Learning what a nanobody needs to grip an orphan protein from Alteromonadales

The target is an orphan protein from Alteromonadales: MVSINLKCTLFAPPEKVAAVLLEHAYLERFFNAQFSQLKPHNKGEMKGGAGAIRQVKTPLVAFNEQIIHASSNHICYRIMGDKPVENHQGDIYLTPIEYEGNTATALRYCIAFRPPWWMPDSLIKLLVKHDISQALKKLQHYFKRAQHDH
The starting nanobody, our first best design so far: QVQLVESGGGLVQAGGSLRLSCAASGRTSDTIMSGWFRQAPGKEREFVAAIIPAYDFTYYADSVKGRFTISRDNAKNTVYLQMNSLKPEDTAVYYCAAVGPDRYSKEPGSFEVYWGQGTQVTVSS

The predicted pose of the binder on its target:
Amino acid sequence: MVSINLKCTLFAPPEKVAAVLLEHAYLERFFNAQFSQLKPHNKGEMKGGAGAIRQVKTPLVAFNEQIIHASSNHICYRIMGDKPVENHQGDIYLTPIEYEGNTATALRYCIAFRPPWWMPDSLIKLLVKHDISQALKKLQHYFKRAQHDH
Amino acid sequence: QVQLVESGGGLVQAGGSLRLSCAASGRTSDTIMSGWFRQAPGKEREFVAAIIPAYDFTYYADSVKGRFTISRDNAKNTVYLQMNSLKPEDTAVYYCAAVGPDRYSKEPGSFEVYWGQGTQVTVSS
């Protein structure tokens, strides 16, 4: 079982961060993958939230993910089925914090899964950690620019 | 739909070098990862090295890091393993592997792993 945990600070309130992270068709601005929304969120859920299904095309493989839960403080998603990895779950926690008189977000990104037998755990962990770390840097840059453009 | 043929194995003294080659044929444009595994008598097959072209990335088992180098020649569809400073514990059958999409599966995210026949490397003390 592989587990990855990353943290960063985003200079925007949690609800704005969550909304951006749920704009599935635009996530390639941040993540090293192409995203397509296949199914919208369930009735009564926030835009892009629970029930939404997205196709993810990474440099290695394409697969589908479903949003299991979404709020301004937490996004949970899973790969549908057991390929390319088993028991996959991603959790993004968004906690409001104060920074220089403004509301910012403490983000914690948790990913767990069981890789296939032919893929060394440490190799896939390194690749995923790299891609997520780069995505968090791009998110941080994005929200700094958005703040300055007001 | 990928065939792999290893070559370059043999007998070498400790401290010596060998270069393994893995020639790929068939539907190779879909390969996302190539690598080397090895199996010593009475042991399970273990990972040695991998190359992932999409990330321009190479990765090594701790036991071979600094001594082995994986590389790829795209024009020849060939992956190499340069093995330097060989030790008796490197004695094994070395297998080339290539990973690509599973063409017969309807499930997204499915992979097929192709293996070569193996090439013997024997390192004498």

Nothing here was tested at the bench: the structures and the effects on binding are all a model's predictions. Residues are numbered sequentially along each chain.

Would V99F and E107T together hurt how this binder sticks to the target? In CDR3, V99 packs on the target's W118, while E107 lies against K83 with its negative charge close to D82, a like charge. Yes, the pair is predicted to hurt. Yet F99 still packs on W118, T107 still rests on K83, and the binder's M33 even gains W118. The contacts don't explain the loss, and the edits aren't separated. The best design so far stays as it was.

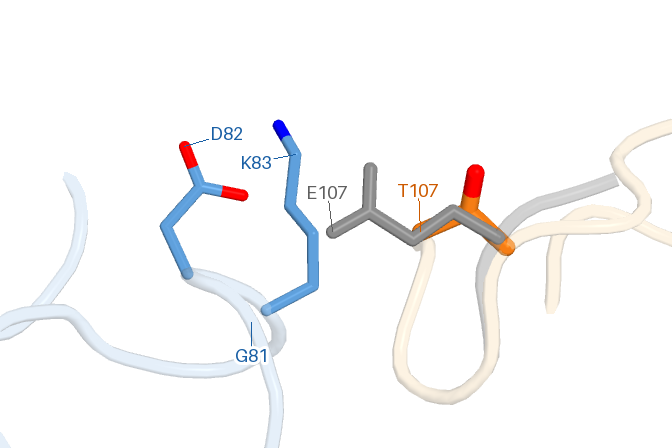
E107T beside the target's G81, D82 and K83, with the old side chain gray, the new one orange and the target's residues blue. Only one of the repeated predictions is pictured each time, with dashes for its possible hydrogen bonds; the text counts only contacts that most of the models share.

Rate Y55H plus G109S as a modification to the binder's binding. Y55, in CDR2, packs on the target's P59, L60, L127 and D131 and hydrogen-bonds to D131. G109, in CDR3, pairs backbone to backbone with A62. Harmful, most likely, and by a wide margin. The model can't place this mutant reliably, so there are no new contacts to read. Histidine is smaller than tyrosine and may fill the site less well, but G109S could be equally to blame. Neither edit is kept.

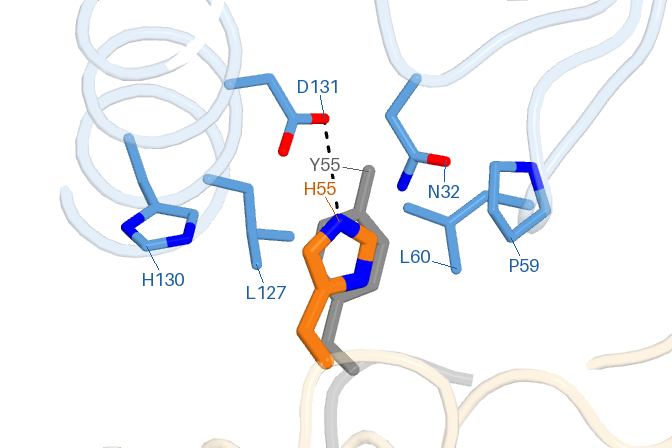
Y55H with the target's N32, P59, L60, L127, H130 and D131.

Say we engineered S29D and P101Y into the binder. Gain, loss, or no real change in binding? S29 (CDR1) and P101 (CDR3) both start without a steady target contact. A gain, the model predicts. Y101 now packs on the target's V61 and A62, and its side chain hydrogen-bonds to A62's backbone. D29 still touches nothing. Nearby, P108 gains F63, F57 loses L126, and E107 no longer sits close to D82. The new tyrosine probably does much of the work, since it can offer both a ring and a hydroxyl, though S29D isn't ruled out. Both edits carry forward.

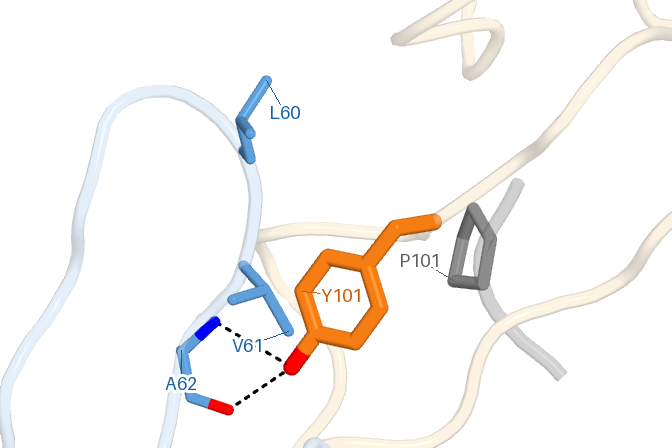
P101Y against the target's L60, V61 and A62.

Should I expect I32L, A54V and Y59W to boost binding? I32 (CDR1) packs on the target's L60, and A54 (CDR2) just grazes P59. Y59 (CDR2) packs on S122, L123 and L126 and hydrogen-bonds to S122. No, expect a steep decline, by prediction. L32 keeps L60, V54 settles on P59, and W59 keeps its packing but not the hydrogen bond. Y101 also loses its contacts with A62. Tryptophan's extra bulk may be the trouble, but three edits came together. The best design so far is unchanged.

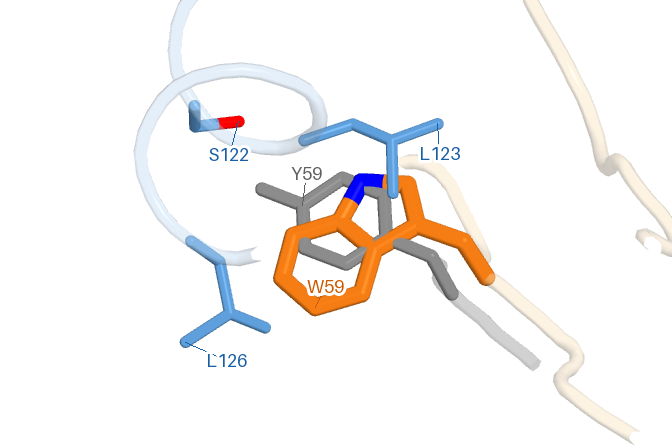
Y59W facing the target's S122, L123 and L126.

If we swap in the I32T, S110N variant, does the binder hold onto the target any differently? I32 packs on the target's L60; S110, in CDR3, only skims K83. Yes, it's predicted to hold on better. T32 packs on P59 and L60, and its side chain hydrogen-bonds to L60's backbone. N110 merely brushes A62. Around them, Y101 gains L60 but gives up its hydrogen bond to A62, P108 gains N64, F111 gains K83, and F57 loses L127. Threonine's added polar contact is a likely help, though the pair isn't split. Both edits carry forward.

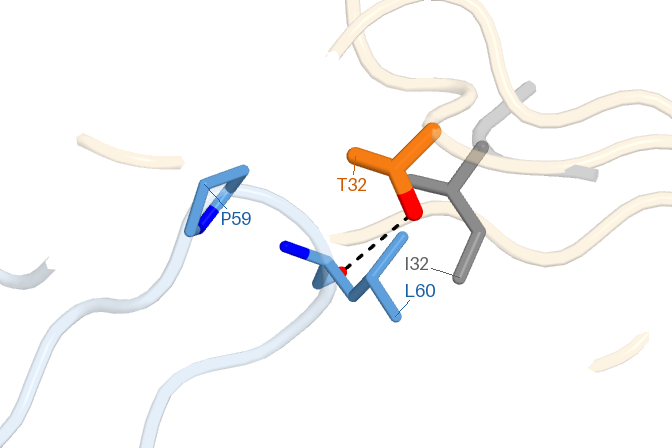
I32T next to the target's P59 and L60.

In what direction, if any, would Y55L, F57W and Y59S move binding to the target? All three sit in CDR2. Y55 packs on the target's P59, L60, L127 and D131 and hydrogen-bonds to D131; F57 packs on L123 and L126; Y59 packs on S122 and L123 and hydrogen-bonds to S122. Sharply downward, the model expects, with no trustworthy placement left to inspect. Leucine lacks tyrosine's hydroxyl and serine lacks its ring, so both sites probably lose something, but no single edit can be blamed. None is kept.

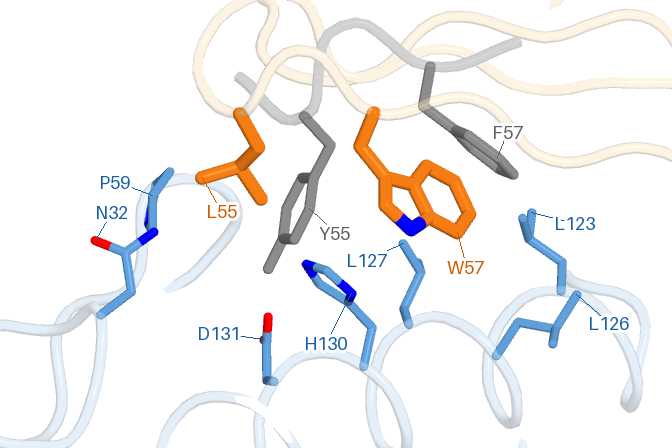
Y55L and F57W among the target's N32, P59, L123, L126, L127, H130 and D131.

Would Y55H, this time with Y104L, hurt how this binder sticks to the target? Y55 makes the same contacts as before, including the hydrogen bond to the target's D131. Y104, in CDR3, has no steady target contact. Yes, it's predicted to hurt badly. H55 only grazes N32, L60 and D131, L104 still touches nothing, and F57 gains L127. Histidine's smaller ring is the likelier culprit, since position 104 isn't at the contact surface in either version. The best design so far stands.

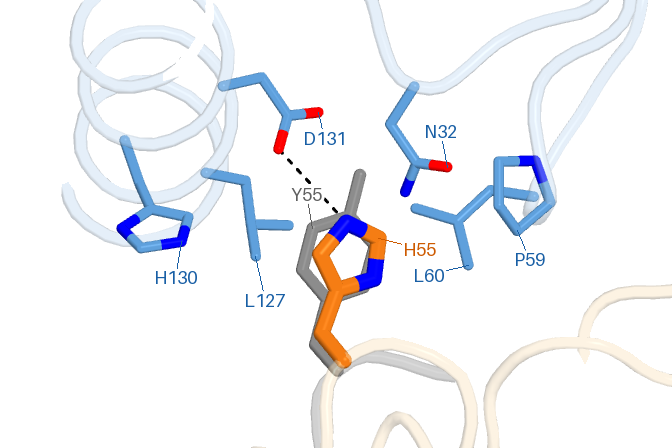
Y55H, from the mutant with Y104L, near the target's N32, P59, L60, L127, H130 and D131.

Rate I52V with P108A as a modification to the binder's binding. I52 (CDR2) packs on the target's L127, and P108 (CDR3) packs on N64. Neutral, most likely. V52 only brushes L60, while A108 packs on F63 and N64. Y59 loses its hydrogen bond to S122, apparently without a net penalty here. Both edits are modest trims of nonpolar side chains, which may be why little changes. Neither is carried forward.

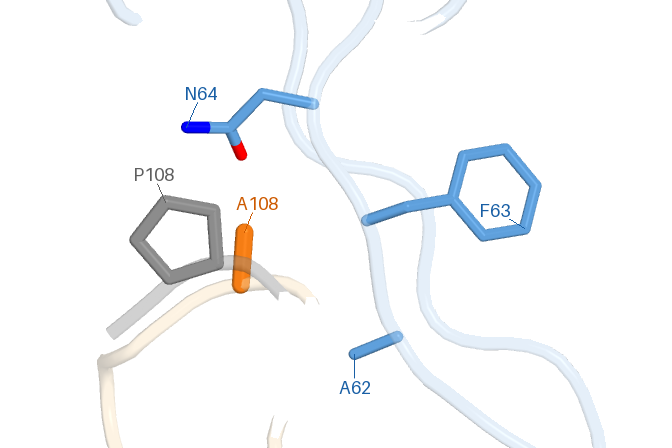
P108A beside the target's A62, F63 and N64.

Say we engineered A54N and G109L into the binder. Gain, loss, or no real change in binding? A54 now packs on the target's P59, and G109 still pairs backbone to backbone with A62. A loss, by prediction. N54 keeps P59, but L109 swaps the backbone pairing for packing on K83. The backbone of S105 picks up a hydrogen bond to K57, and F111 lets go of K83. A bulky side chain in glycine's place probably disfavors that pairing, though A54N may contribute. Neither edit stays.

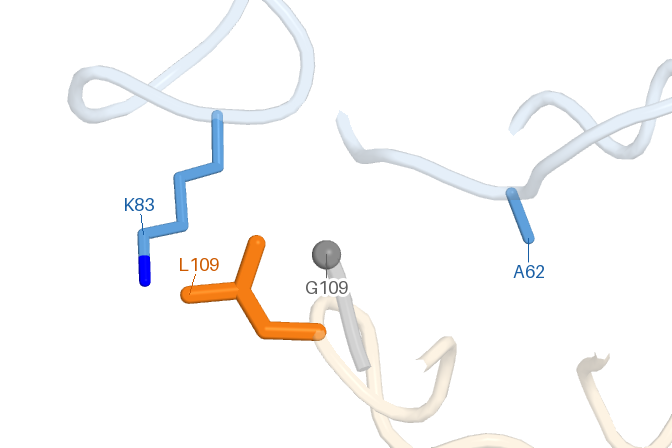
G109L with the target's A62 and K83.

Should I expect I52F and R103L to boost binding? I52 packs on the target's L127, and the backbone of R103, in CDR3, hydrogen-bonds to K57. No, expect a steep decline, the model says. F52 actually touches more: L60, L123 and L127. L103 packs on V61 but loses the bond to K57. Nearby, F47 gains L123, F57 trades L123 for L127, M33 loses M119, and F111 loses K83. The larger ring may push its neighbors out of place, so extra greasy contact isn't automatically a gain. Both edits are dropped.

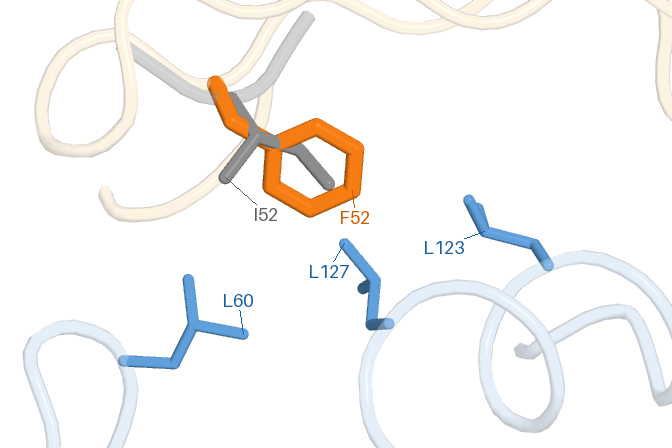
I52F against the target's L60, L123 and L127.

If we swap in the T32I, Y101A, P108A variant, does the binder hold onto the target any differently? T32 packs on the target's P59 and L60 and hydrogen-bonds to L60's backbone. Y101 packs on L60, V61 and A62, with its side chain hydrogen-bonded to T58's backbone. P108 packs on N64. Yes, it's predicted to lose hold. I32 keeps only L60, A101 only V61, and A108 just skims A62, F63 and N64. M33 gains L123, F57 gains L127 and R103 gains P59, while F111 loses K83. Two polar side chains gone is a reasonable explanation, but the shares are unknown. The best design so far stays.

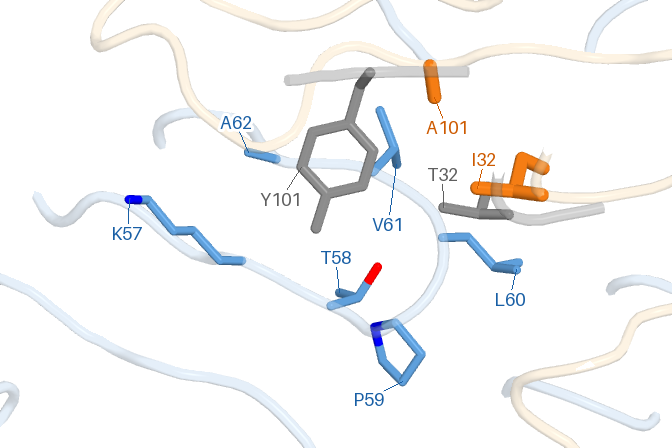
T32I and Y101A along the target's K57, T58, P59, L60, V61 and A62.

In what direction, if any, would I52R, Y59D and R103E move binding to the target? I52 packs on the target's L127, Y59 packs on S122 and L123 and hydrogen-bonds to S122, and R103's backbone hydrogen-bonds to K57. Far downward, by prediction, again without a placement worth reading. Charged side chains at 52 and 59 probably suit these partly greasy surroundings poorly, though the edits can't be ranked. None is kept.

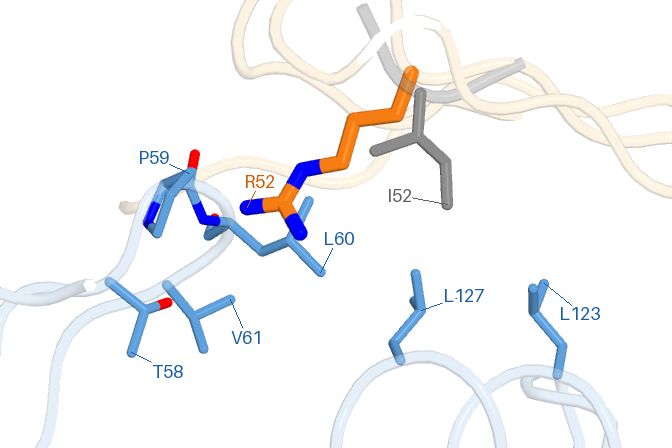
I52R, with the variant laid onto the earlier design's pose, near the target's T58, P59, L60, V61, L123 and L127.

Would Y59F and F111R hurt how this binder sticks to the target? Y59 has the contacts just described; F111, in CDR3, packs on the target's V61, K83, P84 and W118. Yes, it's predicted to hurt. F59 packs on S122, L123 and L126 but can't keep the hydrogen bond. R111 holds V61, P84 and W118, and its side chain hydrogen-bonds to P84's backbone, yet it loses K83. Arginine near a lysine is a likely charge problem, though Y59F may cost something too. Neither edit goes forward.

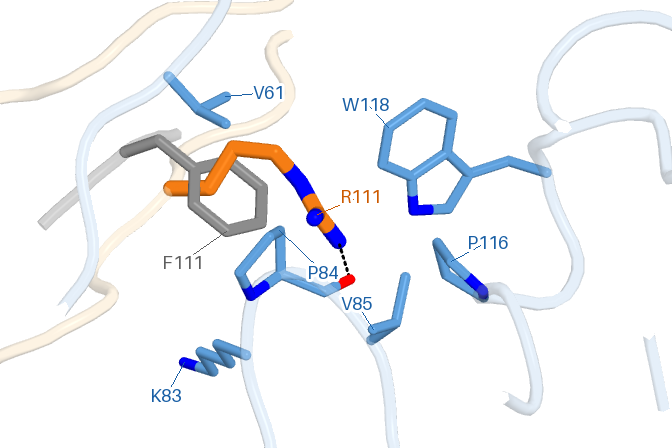
F111R surrounded by the target's V61, K83, P84, V85, P116 and W118.

Rate Y55F, Y101L and G109R as a modification to the binder's binding. Y55 reaches the target's P59, L60, L127 and D131, Y101 bonds to T58's backbone and packs on L60, V61 and A62, and G109 pairs with A62's backbone. Harmful, most likely. F55 keeps only P59 and L60, and L101 only V61 and A62. R109 packs on K83 and forms a salt bridge with D82, but the pairing with A62 is gone. I52 gains L60 and A54 loses P59. The new salt bridge probably doesn't repay the lost hydrogen bonds. The best design so far is untouched.

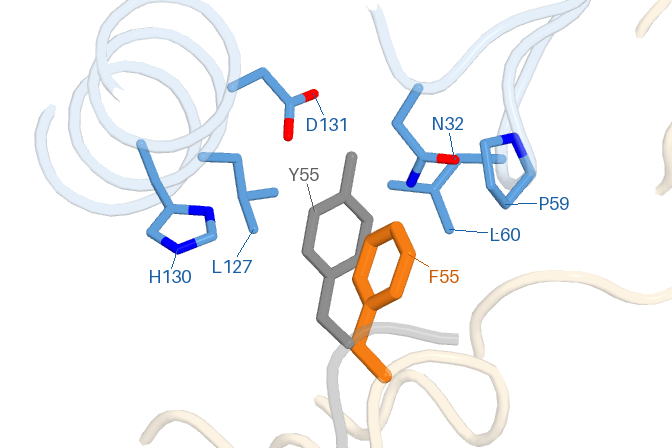
Y55F near the target's N32, P59, L60, L127, H130 and D131.

Say we engineered Y59A and N110T into the binder. Gain, loss, or no real change in binding? Y59 packs on the target's S122 and L123 and hydrogen-bonds to S122; N110 only brushes A62. A large loss, the model predicts. A59 barely reaches L123, and T110 skims K83. Alanine removes both ring and hydroxyl, which likely matters more than the small change at 110. Neither edit is kept.

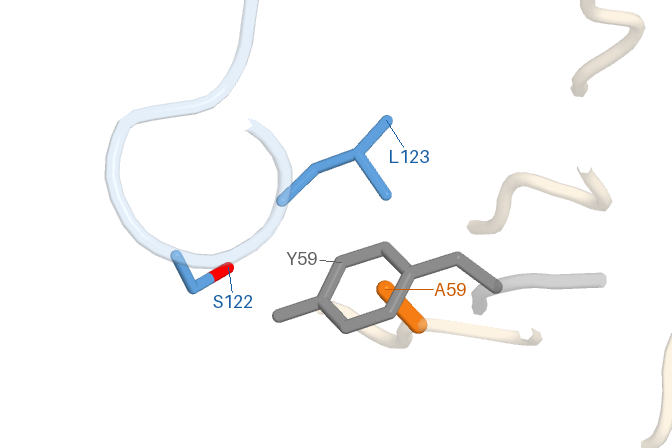
Y59A beside the target's S122 and L123.

Should I expect T32Y and P108Y to boost binding? T32 packs on the target's P59 and L60 and hydrogen-bonds to L60's backbone; P108 packs on N64. No, expect a steep decline, by prediction. Y32 keeps its packing but loses the hydrogen bond, and Y108 packs on N64 and M80. Those contacts don't fully explain so large a drop; the bulk of two new tyrosines may be part of it. Both are set aside.

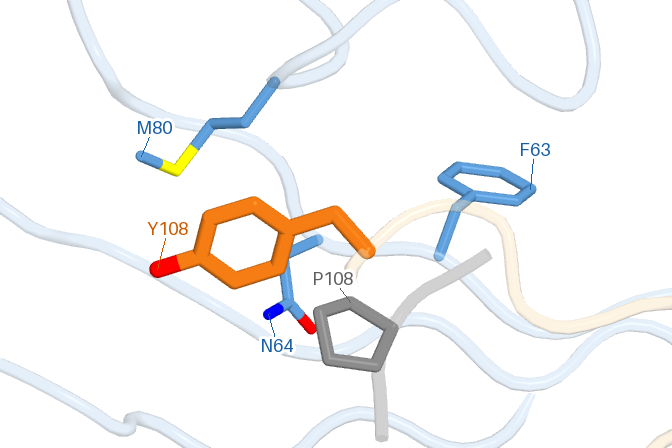
P108Y with the target's F63, N64 and M80.

If we swap in the I52V, F57L, G100L variant, does the binder hold onto the target any differently? I52 packs on the target's L127, F57 packs on L123 and L126, and G100, in CDR3, has no steady target contact. Yes, it's predicted to hold on better. V52 just grazes L60, L57 packs on L126 and L127, and L100 still touches nothing. M33 gains L60, N110 packs on K83, and Y101 regains its hydrogen bond to A62's backbone but loses L60. T32 and A54 both lose P59. Leucine may simply fit the helix's leucines well, but the credit can't be divided. All three edits carry forward.

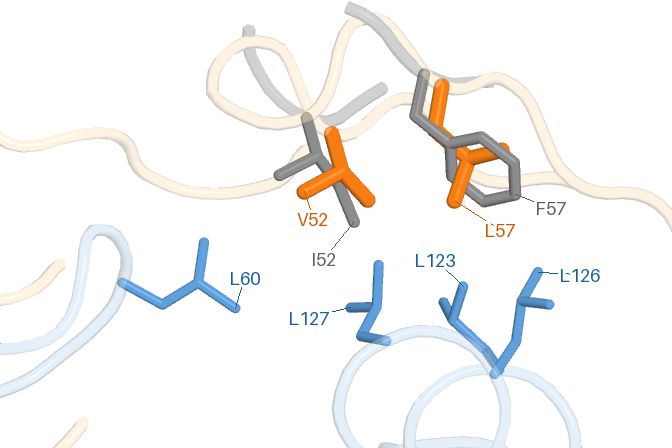
I52V and F57L near the target's L60, L123, L126 and L127.

That last mutant is the overall best, predicted to be far better than the start. It combines S29D, I32T, I52V, F57L, G100L, P101Y and S110N: QVQLVESGGGLVQAGGSLRLSCAASGRTDDTTMSGWFRQAPGKEREFVAAIVPAYDLTYYADSVKGRFTISRDNAKNTVYLQMNSLKPEDTAVYYCAAVLYDRYSKEPGNFEVYWGQGTQVTVSS

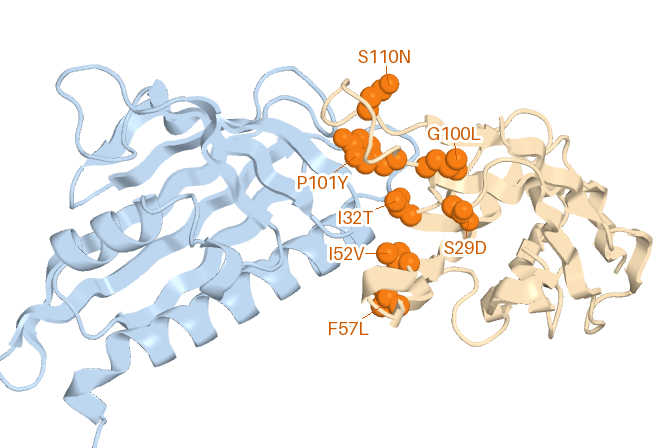
The whole final complex, with the target pale blue, the binder pale orange, and the side chains that differ from the start as orange spheres.

So what does this target want from a binder? The predictions favor tyrosine at 55 and 59, where a ring can pack against the target and a hydroxyl can reach D131 or S122. Every replacement tried at either position came with a loss, though always alongside other edits, and the S122 bond alone doesn't seem decisive. At 101, tyrosine suits the 58-62 stretch; alanine and leucine both appeared in losing mutants. At 32, the small, polar threonine looks better than isoleucine, leucine or tyrosine.

Keep G109 as glycine to preserve its backbone pairing with A62: serine, leucine and arginine all came with losses. Keep F111 aromatic, against V61, P84 and W118, and avoid positive charge near K83. Facing the leucine-rich helix, the predictions favor modest nonpolar side chains: valine is tolerated at 52 and leucine fits at 57, while phenylalanine or arginine at 52 and tryptophan at 57 came with steep losses. V99, V113 and W115 pack on W118 or W117 in the final model; V99F came with a loss, and the other two weren't tested. Above all, a new contact is worth little if it costs a well-placed one.